Engineer: The target is threonine dehydratase from Bacillaceae: MEFSLSSFDGALPVEVTIDEENGRYMIRKSDRSGEYFNSPNELIQWVKAHFHEEDFCHPDEFRGMLDKLTDYELNGAYF

The starting nanobody, numbered sequentially along its chain, is: EVQLVESGGGVVQPGGSLRLSCAASGFTFSSYDMHWVRQAPGKGPEWVSSILGEDQFRFYADSVKGRFTISRDNSKNTLYLQMNSLRPEDTALYYCARTPLNKNVDPRNLESYDYSSQGTLVTVSS

Backbone model:
């Protein structure tokens, strides 16, 4: 699953990637820096700790992403 | 023929700096994601840093964040690693590596590389 969210801090969107088939869990940030994670759970916890609704141009898209990530965390691979 | 040839290793005191280079040939360098990997004596390989080919996004292991800077010069087909504030635990064989095009792989999985250089030794001695 992938999400792309426009932020106030830069011209580039924030890109969130959970790719179970390739084992690739990463975030690409608006400053052209990135983070790799060892699991979807690690990525989700990082998002909750470092991203805030007010950082994004469309807060409803951020909330929608969090809802999907939380559901993924609770229900795992059946998505 | 794909070739990756690294240079710039040596002996340096703690707190010092080195700049590693990796010269690439035999492929379209600008299209490929490139990586630095190190292997300390008696330990397994450890991913250090990545720079993406198309978007040039930069990724770092937590152990080197804020001290190391990955870069590339596509006009010179060269990958760089600037290493600052070096510590004894940074002592290792450093090599550069390439992941395949159009493969969505995590470079921290060392099986993902299709080509790697032989390595240059960096020794940080107190």
């Amino acid at each position: 699953m992938e999400f792309s969210l426009s932020s106030f801090d830069g011209a580039l969107p924030v890109e969130v990637t959970i790719d179970e088939e390739n084992g690739r869990y990463m975030i690409r940030k608006s400053d052209r820096s990135g983070e790799y994670f060892n699991s979807p759970n690690e990525l989700i916890q990082w998002v909750k700790a470092h991203f805030h609704e007010e950082d994004f141009c469309h807060p409803d898209e951020f909330r929608g992403m969090l809802d999907k990530l939380t559901d993924y965390e609770l229900n795992g691979a059946y998505f | 023929e794909v070739q990756l040839v690294e240079s710039g290793g040596g002996v340096v005191q703690p707190g010092g700096s080195l700049r590693l280079s990796c010269a690439a040939s035999g492929f379209t360098f600008s299209s490929y994601d490139m990586h630095w990997v190190r292997q300390a004596p008696g330990k397994g390989p450890e991913w250090v840093s990545s720079i993406l080919g198309e978007d040039q996004f930069r990724f770092y292991a937590d152990s080197v964040k804020g001290r190391f800077t990955i870069s590339r010069d596509n006009s010179k087909n060269t990958l760089y690693l600037q290493m600052n504030s070096l510590r004894p635990e940074d002592t290792a064989l450093y090599y550069c590596a390439r992941t395949p095009l159009n493969k969505n792989v995590d470079p921290r999985n060392l099986e993902s590389y299709d080509y790697s250089s032989q390595g240059t030794l960096v020794t940080v001695s107190s």

Analyst: All structures and binding changes here are computed predictions, not observations.

Engineer: The first round changes binder Phe57 to Glu. The ring lies against target Arg28 and Arg32. What happens?

Analyst: Predicted affinity decreases sharply, and no reliable binding pose emerges. Those arginines may favor a flat ring to stack against over an opposite charge here.

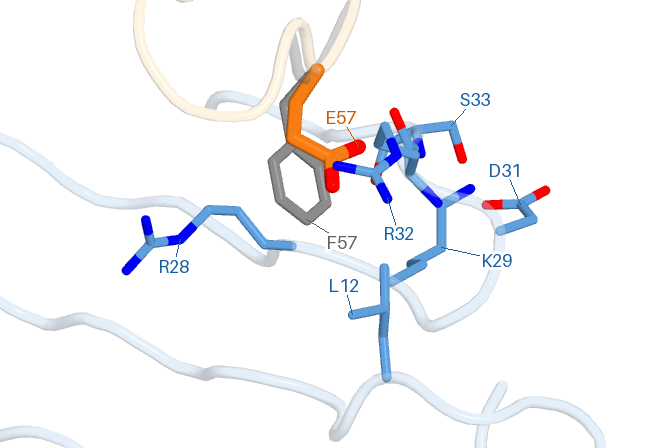
Binder Phe57 to Glu near target Arg28 and Arg32, overlaid on the earlier pose, with the old side chain gray, the new one orange and target residues blue. Here and below, any dashes link polar atoms that lie close in one sampled model; the description keeps to bonds found in a majority of the models.

Engineer: What about binder Phe59 to Tyr? It covers target Met26, Gly34, Glu35 and Tyr36.

Analyst: That is predicted to be tolerated, with no real gain, so Phe stays. Tyr keeps the packing except at Glu35, suggesting that the shared ring does the work.

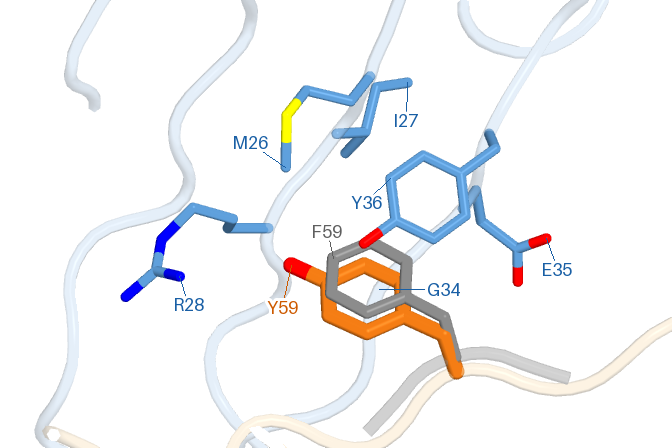
Binder Phe59 to Tyr beside target Met26, Gly34, Glu35 and Tyr36.

Engineer: And binder Val105 to Gly? Valine only grazes target Arg24.

Analyst: It is predicted to strengthen binding and becomes the best design so far. Glycine brushes target Asn22 and Arg24, while binder Asn104 gains a backbone hydrogen bond to that arginine. Glycine's flexibility may let the loop settle closer.

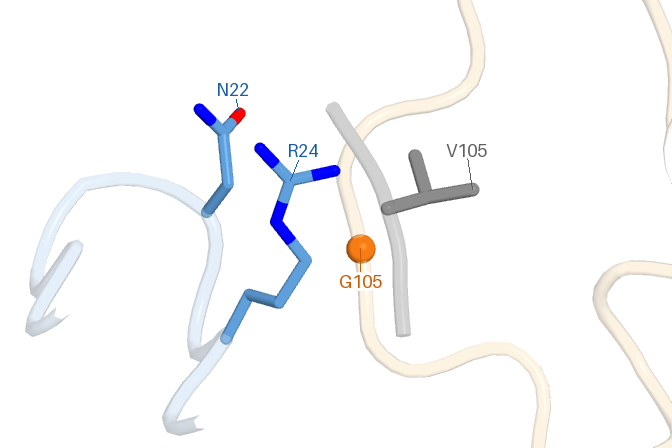
Binder Val105 to Gly near target Asn22 and Arg24.

Engineer: With Gly105 in place, how does binder Phe57 to Asp fare, replacing the ring on target Arg28 and Arg32?

Analyst: It is predicted to be severely damaging, leaving no dependable pose. Both acids fare alike, so charge apparently cannot replace the ring's packing.

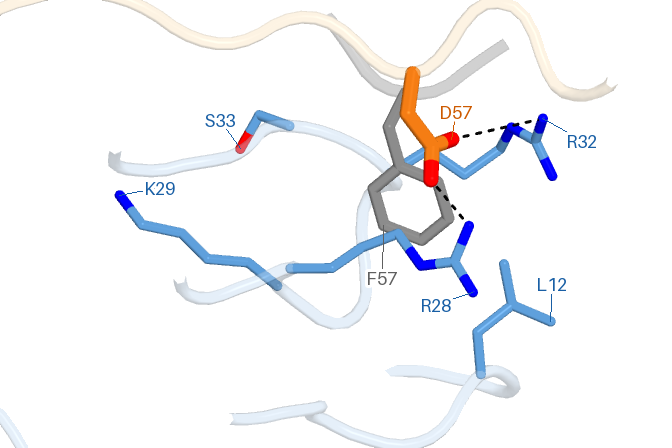
Binder Phe57 to Asp beside target Arg28 and Arg32.

Engineer: Next is binder Gly105 to Trp, where glycine lightly touches target Asn22 and Arg24.

Analyst: Predicted affinity decreases steeply, and the binder cannot be placed with confidence. The large ring probably crowds the loop or alters its shape.

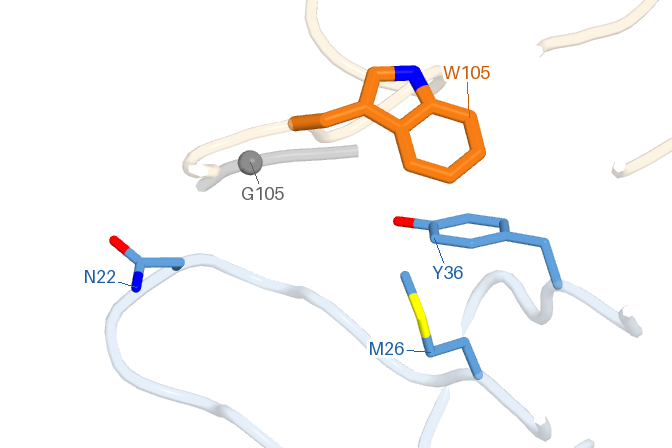
Binder Gly105 to Trp near target Asn22, Met26 and Tyr36.

Engineer: Binder Pro107 rests on target Tyr36. What does Pro107 to Met do?

Analyst: It is predicted to weaken binding. Met still meets Tyr36 and adds a backbone hydrogen bond to target Asn38. Binder Asp33, Lys103 and Asn104 gain contacts with target Arg24, Asn22 and Tyr36, respectively. However, binder Trp47 and Arg108 stop packing against Tyr36, and Asn104 loses its backbone bond to Arg24. Proline's rigidity likely keeps this patch organized.

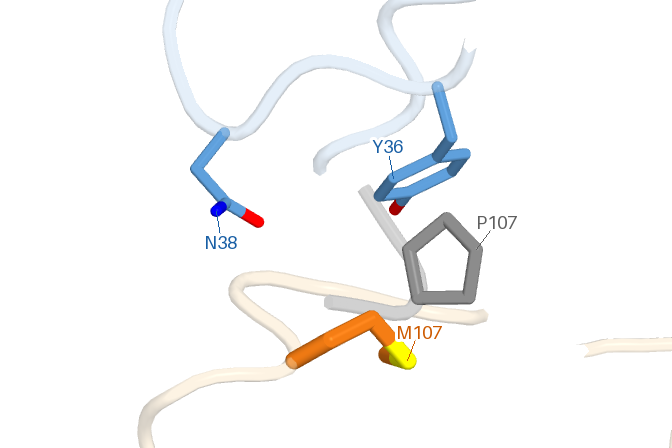
Binder Pro107 to Met near target Tyr36 and Asn38, with the old binder overlaid on the new pose.

Engineer: How about binder Asp55 to Glu? Asp has a salt bridge to target Arg28 and a backbone hydrogen bond to target Arg32.

Analyst: Predicted affinity increases, and the change is kept. Glu retains the hydrogen bond and moves the salt bridge to Arg32, perhaps because its extra length allows better charge pairing.

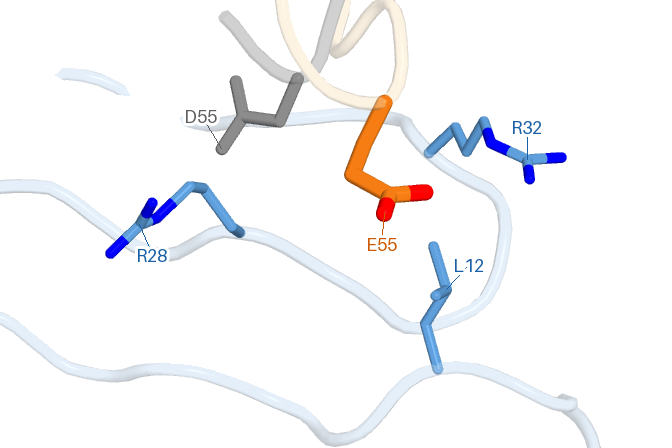
Binder Asp55 to Glu among target Leu12, Arg28 and Arg32.

Engineer: And binder Arg108 to Phe? The arginine lies on target Tyr36 and hydrogen bonds to target Asn38 and the Phe37 backbone.

Analyst: This is predicted to weaken binding greatly. Phe finds no lasting contact, the binder shifts, and its Glu55 loses the backbone bond to target Arg32. The likely cause is that Phe lacks arginine's hydrogen bond donors.

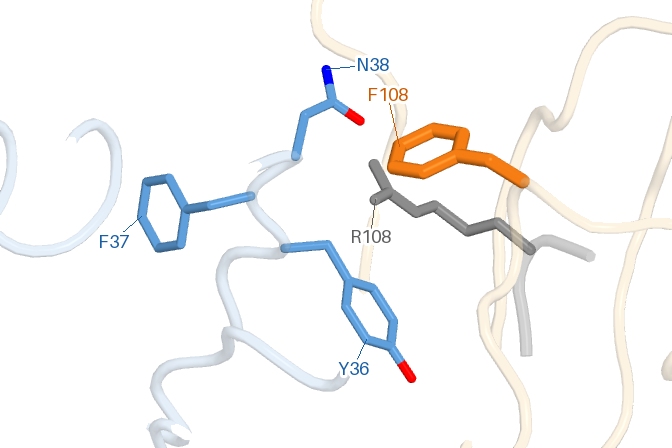
Binder Arg108 to Phe beside target Tyr36, Phe37 and Asn38.

Engineer: What of binder Phe59 to Leu, over target Met26 and Gly34 through Tyr36?

Analyst: A large decrease in affinity is predicted, with no trustworthy pose. Leucine is hydrophobic too, but its branched shape probably fits these strands less well than a flat ring.

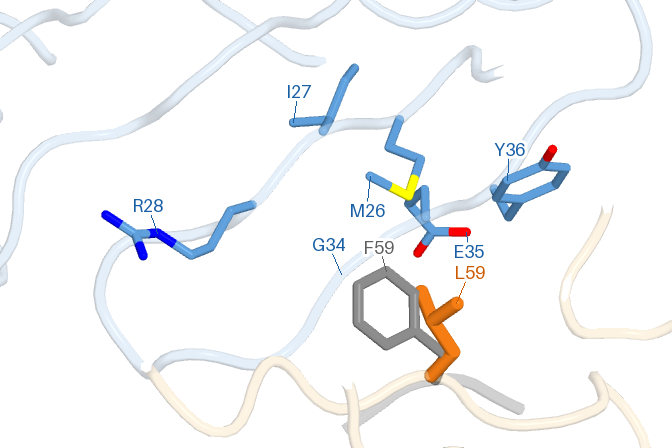
Binder Phe59 to Leu near target Met26, Gly34 and Tyr36.

Engineer: Binder Arg58 pairs its backbone with those of target Arg32 and Gly34. What follows from Arg58 to Trp?

Analyst: It is predicted to be highly damaging, and no convincing pose remains. Backbone bonds alone don't explain that, though the bulky ring might disturb the pairing.

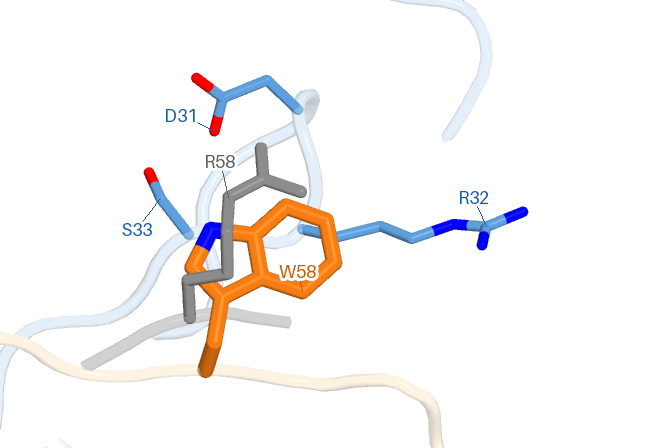
Binder Arg58 to Trp near target Asp31, Arg32 and Ser33.

Engineer: Next is binder Asp106 to Leu. Asp only skims target Asn22, Gly23 and Arg24.

Analyst: Predicted affinity decreases markedly. Leu just grazes Arg24, and binder Arg108 loses its bond to the target's Phe37 backbone. Asp may help hold the loop so that Arg108 is positioned to bond.

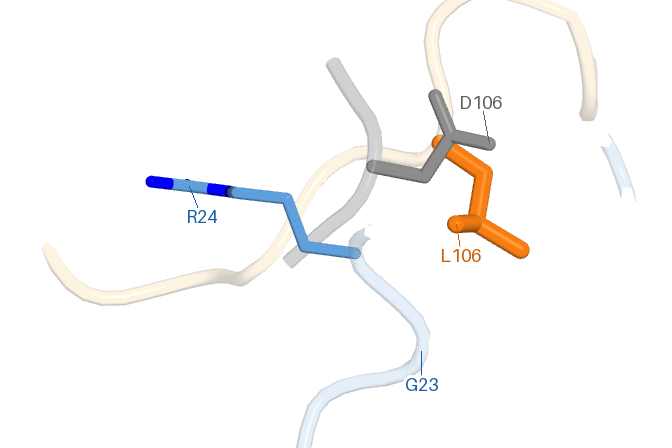
Binder Asp106 to Leu beside target Gly23 and Arg24.

Engineer: And binder Lys103 to Tyr? Lysine makes only faint contact with target Arg24.

Analyst: That is predicted to be strongly advantageous, giving the best design so far. Tyr touches Arg24 just as faintly, so contacts don't explain the gain. Removing a positive charge near that arginine, or steadying the loop, might contribute.

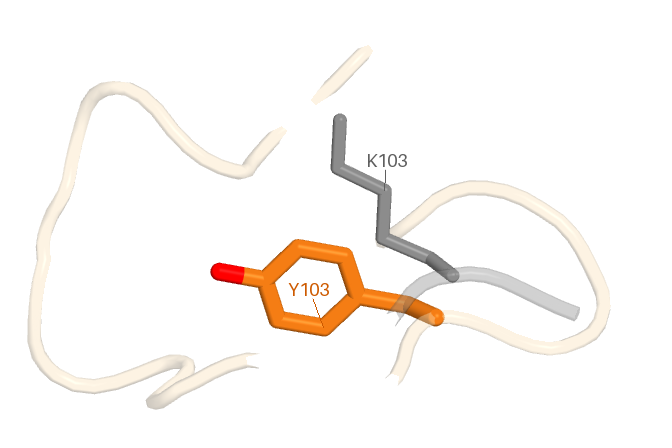
Binder Lys103 to Tyr, with no target residue close enough to be drawn.

Engineer: Keeping Tyr103, what about binder Asn104 to Ser? Asn leans on target Asn22 and has a backbone hydrogen bond to target Arg24.

Analyst: Binding is predicted to weaken. The backbone bond survives, but the Asn22 packing goes, presumably because serine is too short.

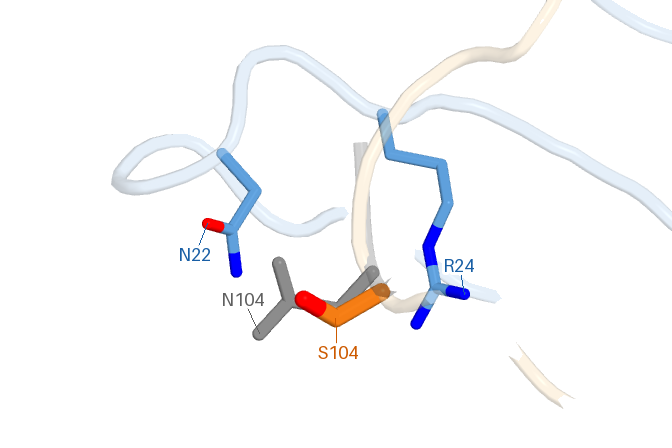
Binder Asn104 to Ser near target Asn22 and Arg24.

Engineer: This round repeats binder Phe59 to Leu, now alongside Tyr103. Phe still covers target Met26 and Gly34 through Tyr36.

Analyst: Again it is predicted to be severely damaging, without a reliable pose. The gain from Tyr103 apparently cannot make up for leucine here.

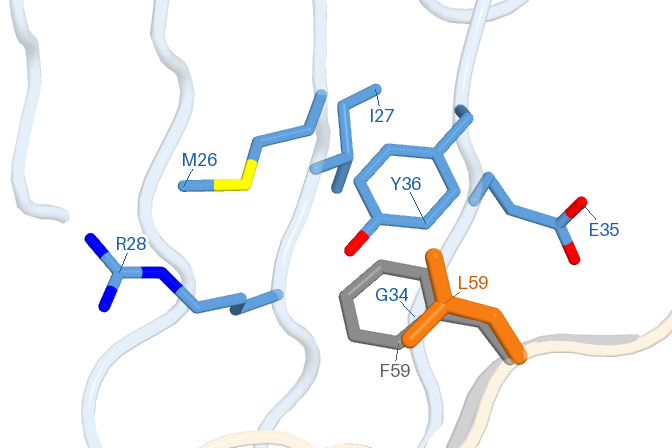
Binder Phe59 to Leu near target Met26, Gly34 and Tyr36, overlaid on the earlier pose.

Engineer: And binder Phe59 to Gly, removing the side chain from that same patch?

Analyst: Predicted affinity decreases, though less than with Leu. Gly hardly reaches target Tyr36, and the pose moves. Binder Phe57 gains packing against target Met26, Ile27 and Gly34 but leaves target Arg32, which also loses its backbone bonds with binder Glu55 and Arg58. Phe57 may partly fill a vacancy that leucine would obstruct.

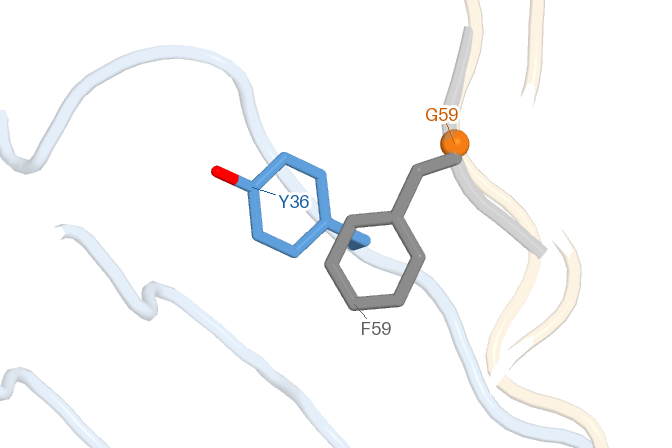
Binder Phe59 to Gly near target Tyr36, with the old binder overlaid on the new pose.

Engineer: How does binder Arg108 to Tyr fare? Arginine still engages target Tyr36, Phe37 and Asn38.

Analyst: It is predicted to weaken binding drastically. Like Phe, Tyr holds no stable contact, suggesting that a hydroxyl cannot replace arginine's flexible reach and hydrogen bonding.

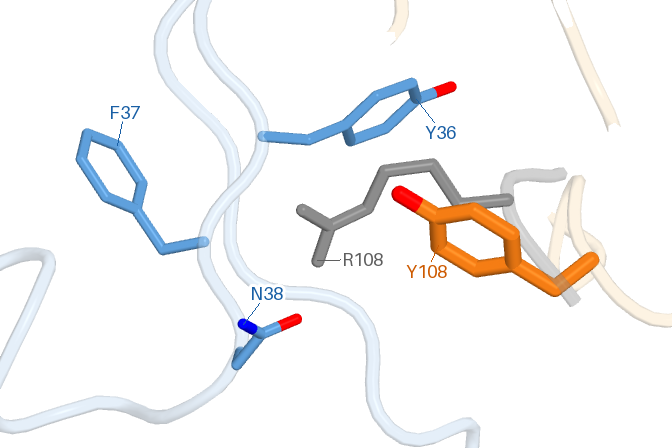
Binder Arg108 to Tyr beside target Tyr36, Phe37 and Asn38.

Engineer: What about binder Asp106 to Leu on this design? Asp now brushes target Asn22, Gly23, Arg24, Tyr36 and Phe37.

Analyst: Once more, predicted affinity decreases sharply. Leu packs against Tyr36, but binder Asn104 loses its backbone bond to target Arg24, and binder Arg108 its bond to target Phe37. This again suggests that Asp supports its neighbors.

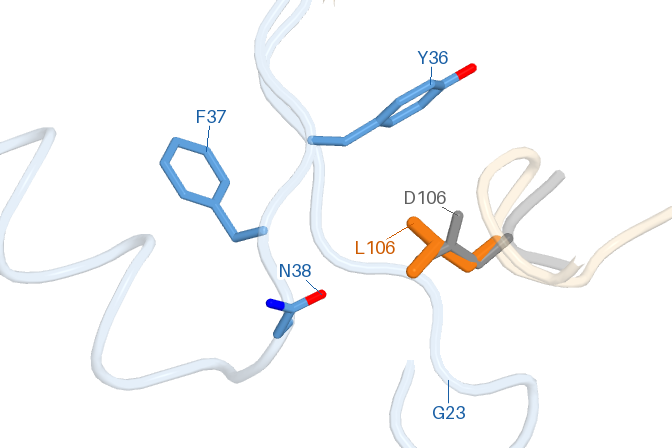
Binder Asp106 to Leu near target Gly23, Tyr36, Phe37 and Asn38.

Engineer: And binder Gly105 to Pro, where glycine skims target Asn22 and Arg24?

Analyst: That is predicted to be very damaging, with no credible pose. Proline probably forbids a backbone shape that glycine adopts easily.

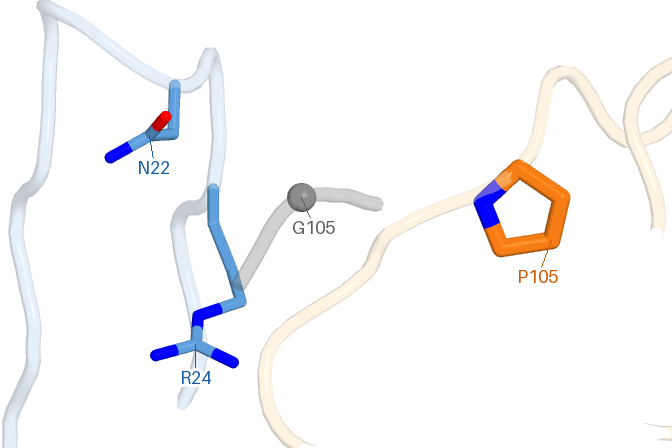
Binder Gly105 to Pro near target Asn22 and Arg24, overlaid on the earlier pose.

Engineer: Which design ranks highest overall?

Analyst: The one combining Asp55 to Glu, Lys103 to Tyr and Val105 to Gly. It has a confidently modelled interface and is predicted to bind far better than the start: EVQLVESGGGVVQPGGSLRLSCAASGFTFSSYDMHWVRQAPGKGPEWVSSILGEEQFRFYADSVKGRFTISRDNSKNTLYLQMNSLRPEDTALYYCARTPLNYNGDPRNLESYDYSSQGTLVTVSS

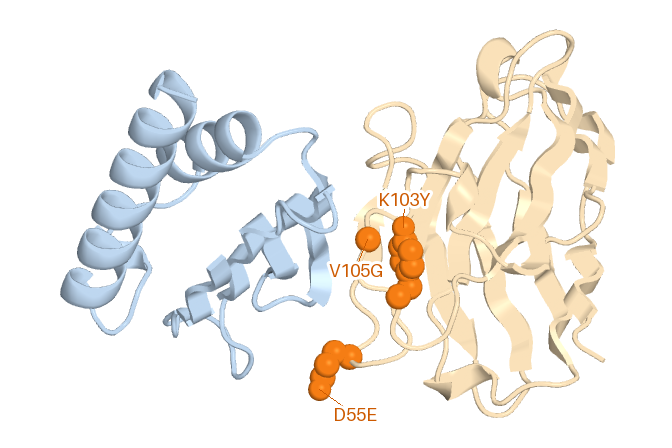
The whole final complex, with the target pale blue, the binder pale orange and side chains that differ from the start as orange spheres.

Engineer: So what does this target want from a binder?

Analyst: The predictions favor binder Phe57 against target Arg28 and Arg32, and Phe or Tyr at binder position 59 over target Met26, Gly34 and Tyr36. Between them, binder Arg58 pairs with the target backbone, while binder Glu55 offers an acid to target Arg32. Binder Trp47, Pro107 and Arg108 gather around target Tyr36, with Arg108 also bonding to target Phe37 and Asn38. In the binder's long loop, the predictions favor Asn104 against target Asn22 and Arg24, plus Tyr103, Gly105 and Asp106 despite their slight contacts.

On the binder, they argue against acids at 57, Trp at 58, Leu or Gly at 59, Ser at 104, bulk or rigidity at 105, Leu at 106, Met at 107 and aromatic rings at 108.